Client: The target is a winged helix-turn-helix DNA-binding protein from Streptosporangiaceae, possibly one domain of it: MTSDGDHPGRHSWTFLSNHAHVLACLDRDPDATMREVAAQVGITLRGVQAIVADLAREGYVHVERQGRRNHYTVLRDRPLRHPLERHASVGGLLGALRPEQAAHRADVG

The starting nanobody, numbered sequentially, is: EVQLVESGGGVVQPGGSLRLSCVASRIILRLGVVAWYRQTPGNQRDWLATINTDGRTNYADSVKGRFTVSRDNAKNTVYLQMNSLRPEDTALYYCRDLYRDYWGQGTLVTVSS

Structure prediction before any mutation:
């Protein structure tokens, strides 16, 4: 249980936006609920819903309904948005974030 | 006017198998992320399966273990192998390229004795 003002593992800034964090979550678990994604990213449910809406509107995520849950497809061939990044794809970004022995590597930090 | 073309539908007995194919109508268009759907009269199209460009696949619970989606990038073709078919699988089957939102016209699969 973390206390106010000093979260374990939280920094004053991160390299990637929460849009990128949500993409990574949905790419790893296409059947994740929005609550599960919110817990992983560390933001509100409404925040995740807004991000998913952005991603779907701009063609980065496709949403299919399957019973009571959604199924997400991250469109990995889409270019990143910022002019500095547009030569790279979503798949390239997510590949760099893939947790190959992530638990082991995370202990180094 | 780019369209996808499904083929391989037909009439088959319960328990039988069919393989559907999905190609682009224009040879120069490479298929991206492809999803398969089916539709019965009076109902919305149901998602069945998706195959990514790298070959990763996902399936709806209703078809897991019976249907397999695959791709042959050299032939620019995506396949849906349907095994253990049941009368409830009778439908029009569509493929869709999710990257550009191209659809096919559908191929009819009828499962009956």

Consultant: All structures here are computed, so every effect on binding is a prediction rather than a measurement.

Client: What does the nanobody mutation N58M do in the first round?

Consultant: Predicted binding is weaker. This CDR2 position rests against target H71 with either side chain, while nanobody L98 loses its contact with target T73. Methionine apparently gains nothing to offset that, so the starting design remains the current lead.

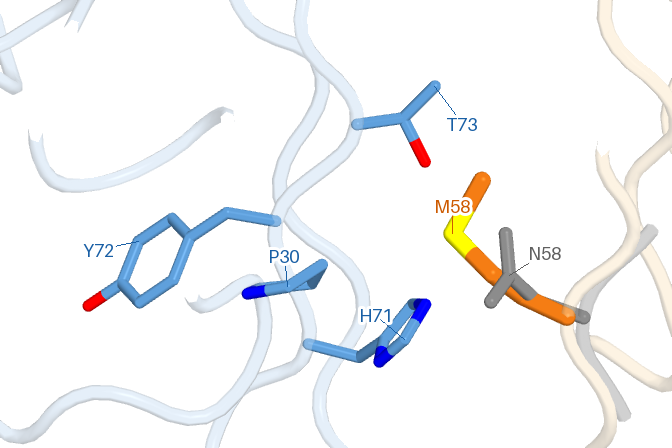
N58M near target P30, H71, Y72 and T73, with the old side chain gray, the new one orange and target residues blue. Dashes in these pictures mark polar contacts in a single prediction; only those that persist from model to model count as bonds in the text.

Client: What about V33D with D54S?

Consultant: The modelled interface deteriorates sharply, and no reliable pose emerges. V33 in CDR1 lies against target L75, while D54 in CDR2 has no steady partner. A charge beside that leucine may be costly, but neither mutation is tested alone.

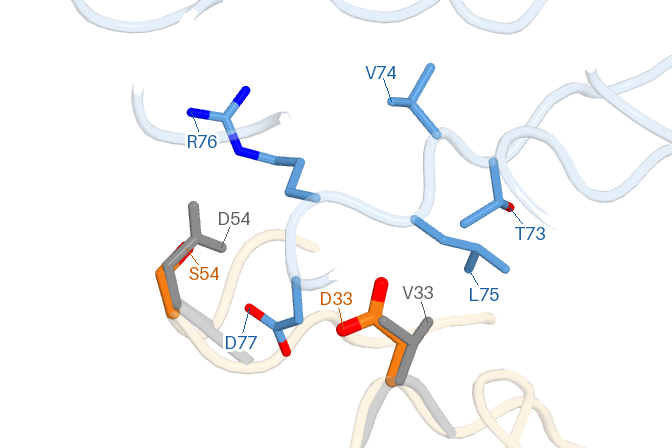
V33D and D54S, overlaid on the earlier pose, with target T73, V74, L75, R76 and D77.

Client: And Y99F, in CDR3?

Consultant: It is predicted to be very damaging. Y99 lies against target D77 and R78 and hydrogen-bonds to R78 through its backbone. Phenylalanine removes only the hydroxyl, yet the pose becomes uncertain, which those contacts don't explain.

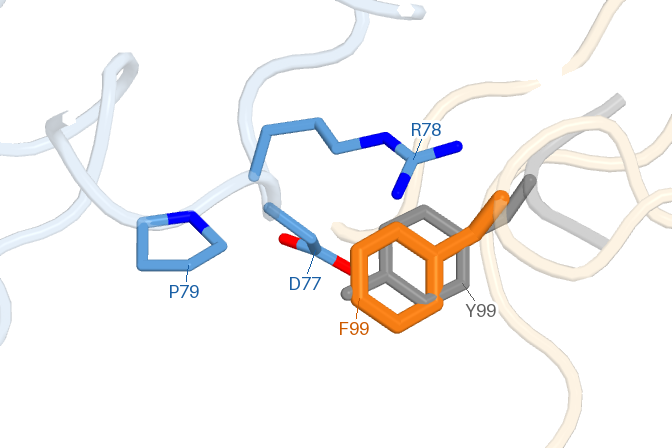
Y99F with target D77, R78 and P79.

Client: How do N52M, L98H and Y99L fare together?

Consultant: The variant is a poorer predicted binder, with no dependable placement. N52 in CDR2 only grazes target T73 and V74, L98 sits against H62 and T73, and Y99 meets D77 and R78. Any of the three could be responsible.

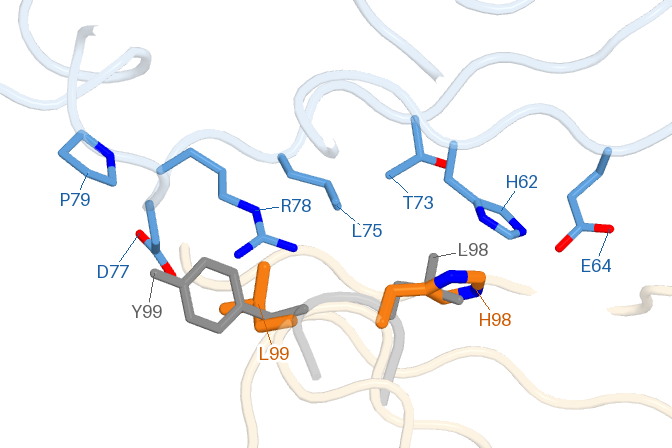
Y99L and L98H, overlaid on the earlier pose, with target H62, E64, T73, L75, D77, R78 and P79.

Client: What happens with L98S?

Consultant: Predicted binding is much weaker. This CDR3 leucine covers H62 and T73 on the target's strands, and with serine the model finds no convincing pose. A small polar side chain probably cannot replace that nonpolar surface.

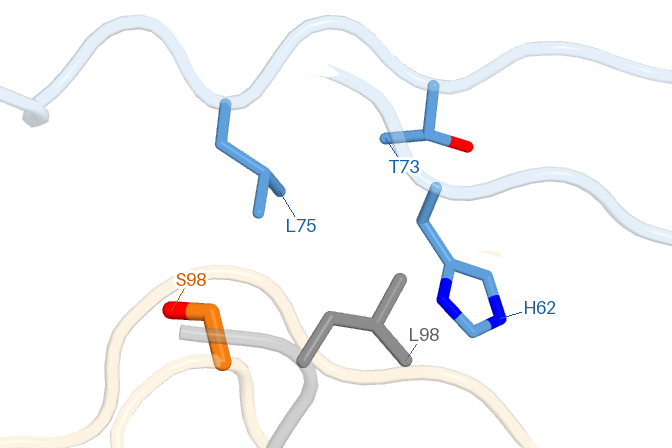
L98S, overlaid on the earlier pose, with target H62, T73 and L75.

Client: And V33S with Y99W?

Consultant: The pair is predicted to be highly damaging, leaving the binding geometry unresolved. Serine offers target L75 less nonpolar surface than valine, and tryptophan brings a larger ring to D77 and R78. Their effects can't be separated.

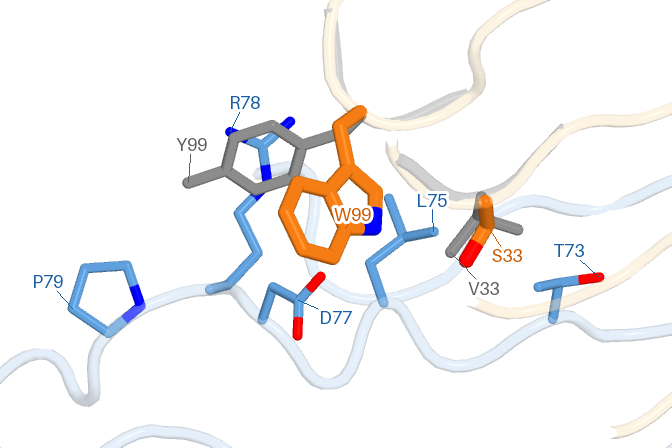
Y99W and V33S, overlaid on the earlier pose, with target T73, L75, D77, R78 and P79.

Client: What does L98D do?

Consultant: It makes a far poorer predicted binder, without a trustworthy pose. Aspartate puts a charge where leucine meets target H62 and T73. Together with serine, it suggests this spot prefers a hydrophobic side chain.

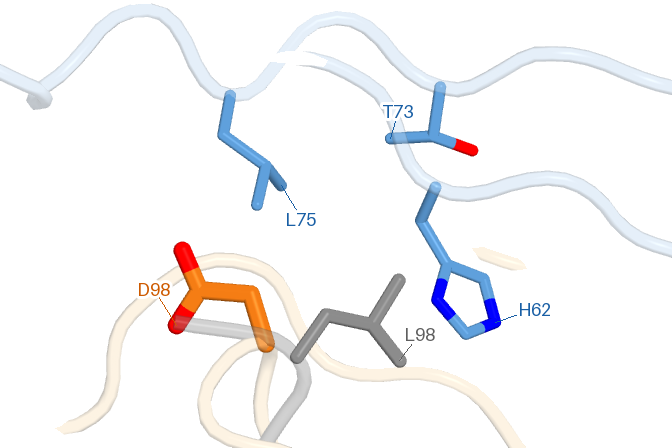
L98D, overlaid on the earlier pose, with target H62, T73 and L75.

Client: How about D54W with N58L?

Consultant: The modelled interface deteriorates badly. D54 has no lasting target contact to lose, and N58 touches H71. Both become hydrophobic and the pose is unclear, but the old contacts don't reveal why.

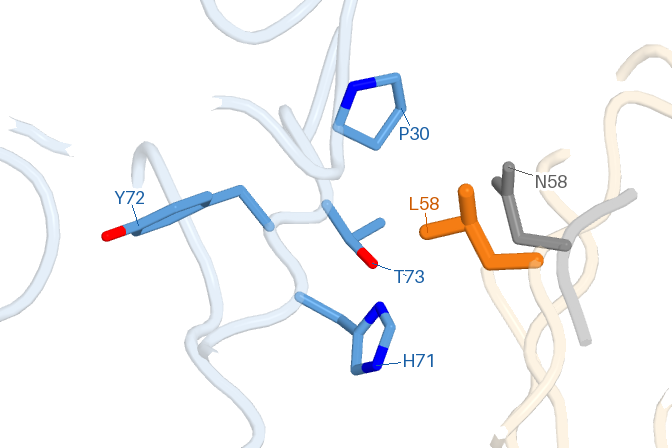
N58L with target P30, H71, Y72 and T73.

Client: What comes of Y99N?

Consultant: It is predicted to be advantageous and becomes the current lead. Asparagine trades tyrosine's packing and backbone bond to target R78 for a hydrogen bond to D77. CDR2 also engages: N52 hydrogen-bonds to the backbone of target V74, T53 meets D77, and D54 forms a salt bridge with R76. The smaller residue may let the nanobody settle differently against this loop.

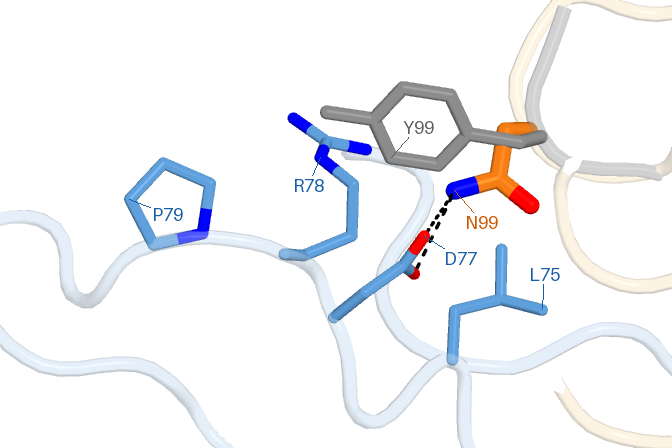
Y99N with target L75, D77, R78 and P79.

Client: And G32Y on that lead?

Consultant: Predicted binding is weaker, so G32 stays. Either residue at this CDR1 position merely brushes target D77. Meanwhile, N52 loses its bond to target V74, T53 leaves D77, and L98 leaves L75. The ring may disturb its neighbors.

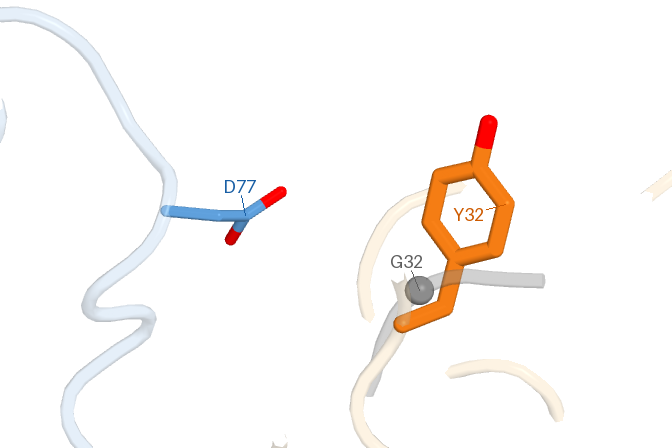
G32Y with target D77.

Client: What about V33A, N58M and N99M together?

Consultant: The modelled interface improves, and all three enter the current lead. M58 now spans target P30, H71 and T73. M99 replaces asparagine's bond to D77 with packing against D77 and R78 and a backbone bond to R78, while A33 only skims T73 and L75.

Nanobody T50 and R56 gain packing against target T73 and D27 respectively, though T53 loses D77 and L98 loses L75. No single mutation earns the credit, and since N58M alone fares worse earlier, its value probably depends on context.

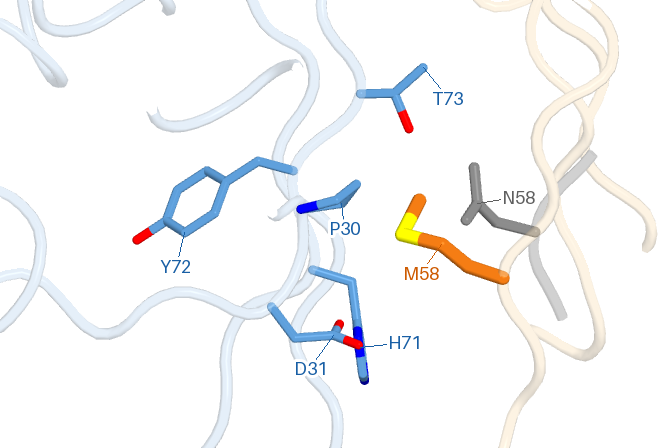
N58M with target P30, D31, H71, Y72 and T73.

Client: How does T50I with N52G turn out?

Consultant: Predicted binding is far weaker, with no settled pose. In CDR2, T50 touches target T73 and N52 bonds to the V74 backbone. Isoleucine may crowd the first, and glycine has no side chain to offer the second. Either could matter.

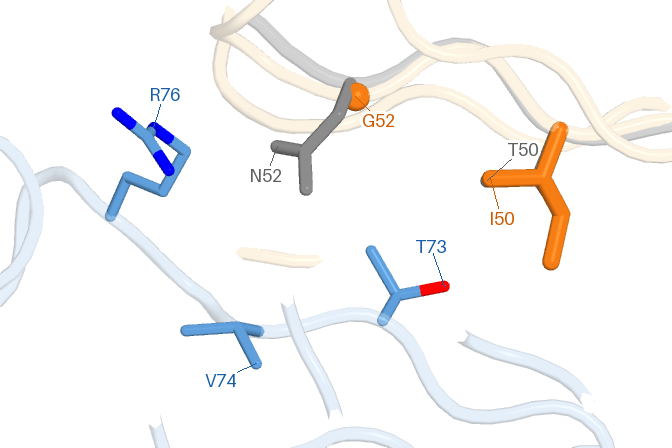
T50I and N52G, overlaid on the earlier pose, with target T73, V74 and R76.

Client: And D54N with R96Q?

Consultant: This is a much poorer predicted binder, and its placement is uncertain. D54 pairs with target R76, despite lying near the like-charged D27, while R96 in CDR3 hardly reaches H62. Losing the salt bridge is a plausible cause, but both charges disappear together.

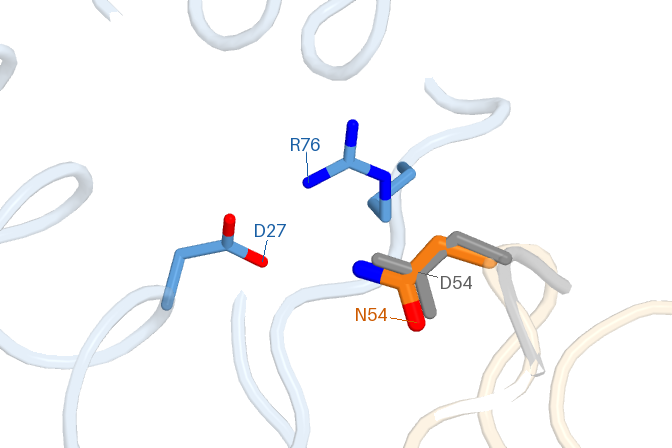
D54N, overlaid on the earlier pose, with target D27 and R76.

Client: What do A33I and D54I do?

Consultant: They are predicted to be severely damaging, with no credible pose. Isoleucine adds bulk where A33 lightly touches target T73 and L75, and at position 54 it cannot pair with R76. The blame can't be divided.

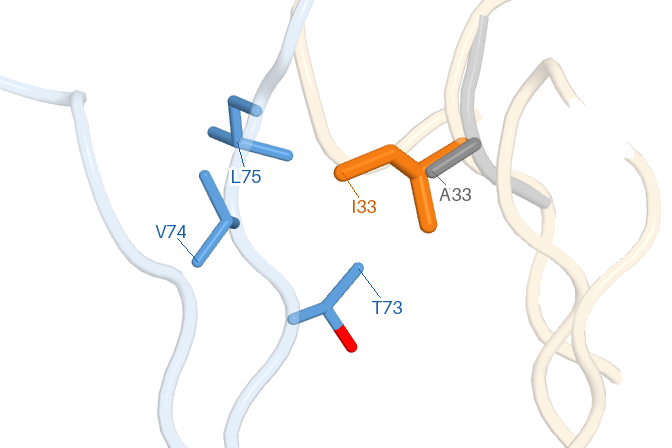
A33I, overlaid on the earlier pose, with target T73, V74 and L75.

Client: How about L29S with M99Y?

Consultant: Predicted binding is stronger, and both join the current lead. The restored tyrosine keeps methionine's packing against target D77 and R78 and its backbone bond to R78. Position 29 in CDR1 has no steady contact before or after, so the contacts leave the gain unexplained.

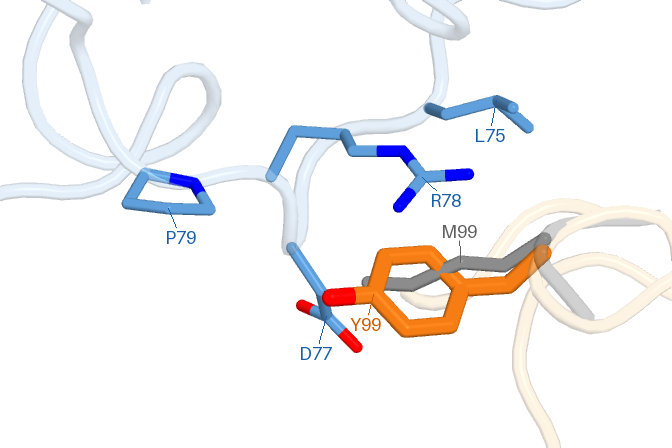
M99Y with target L75, D77, R78 and P79.

Client: And M58K with Y99E?

Consultant: The modelled interface deteriorates, so neither is kept. K58 still touches target P30 and H71 but swaps packing on Y72 and T73 for hydrogen bonds to the Y72 backbone and T73. E99 loses R78, touches L75 and D77, and bonds to the D77 backbone, while N52 gains contact with R76. Repulsion between E99 and target D77 may outweigh the new bonds, though lysine could contribute.

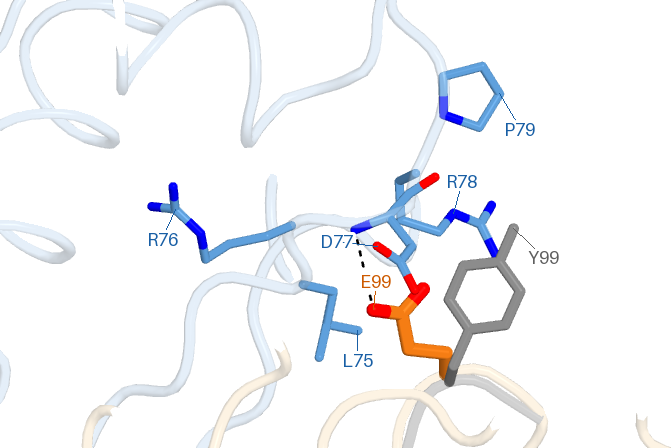
Y99E with target L75, R76, D77, R78 and P79.

Client: Which design is best overall?

Consultant: The lead from round fifteen, which differs from the start by L29S, V33A and N58M. It is a far better predicted binder, with a moderately confident interface: EVQLVESGGGVVQPGGSLRLSCVASRIISRLGAVAWYRQTPGNQRDWLATINTDGRTMYADSVKGRFTVSRDNAKNTVYLQMNSLRPEDTALYYCRDLYRDYWGQGTLVTVSS

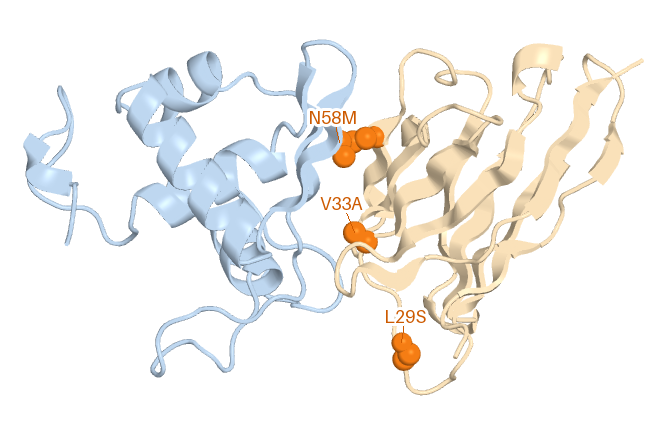
The final complex, with the target pale blue, the nanobody pale orange and side chains that differ from the start as orange spheres.

Client: So what does this target want from a binder?

Consultant: The predictions favor covering its strands and adjoining loops with a mix of packing and polar contacts. The clearest preference is for nanobody L98, hydrophobic against target H62 and T73. M58 spreads over P30 and H71 to T73, though it appears in better designs only alongside A33. At position 99, tyrosine, methionine and asparagine each feature in a lead, so context seems to matter.

In CDR2, the predictions favor keeping T50 against target T73, N52 bonded to the V74 backbone, and acidic D54 facing R76, although these are only changed in combinations. R56 pairs with target D27. In the framework, Y37 bonds to E64, W47 rests on E64 and H71, and D61 meets Q66 and R69, but these four are never varied.

The predictions disfavor serine or aspartate at 98, tyrosine at 32 and phenylalanine at 99. More tentatively, they argue against removing the charge at 54, putting aspartate, serine or isoleucine at 33, or placing an acid at 99 beside target D77.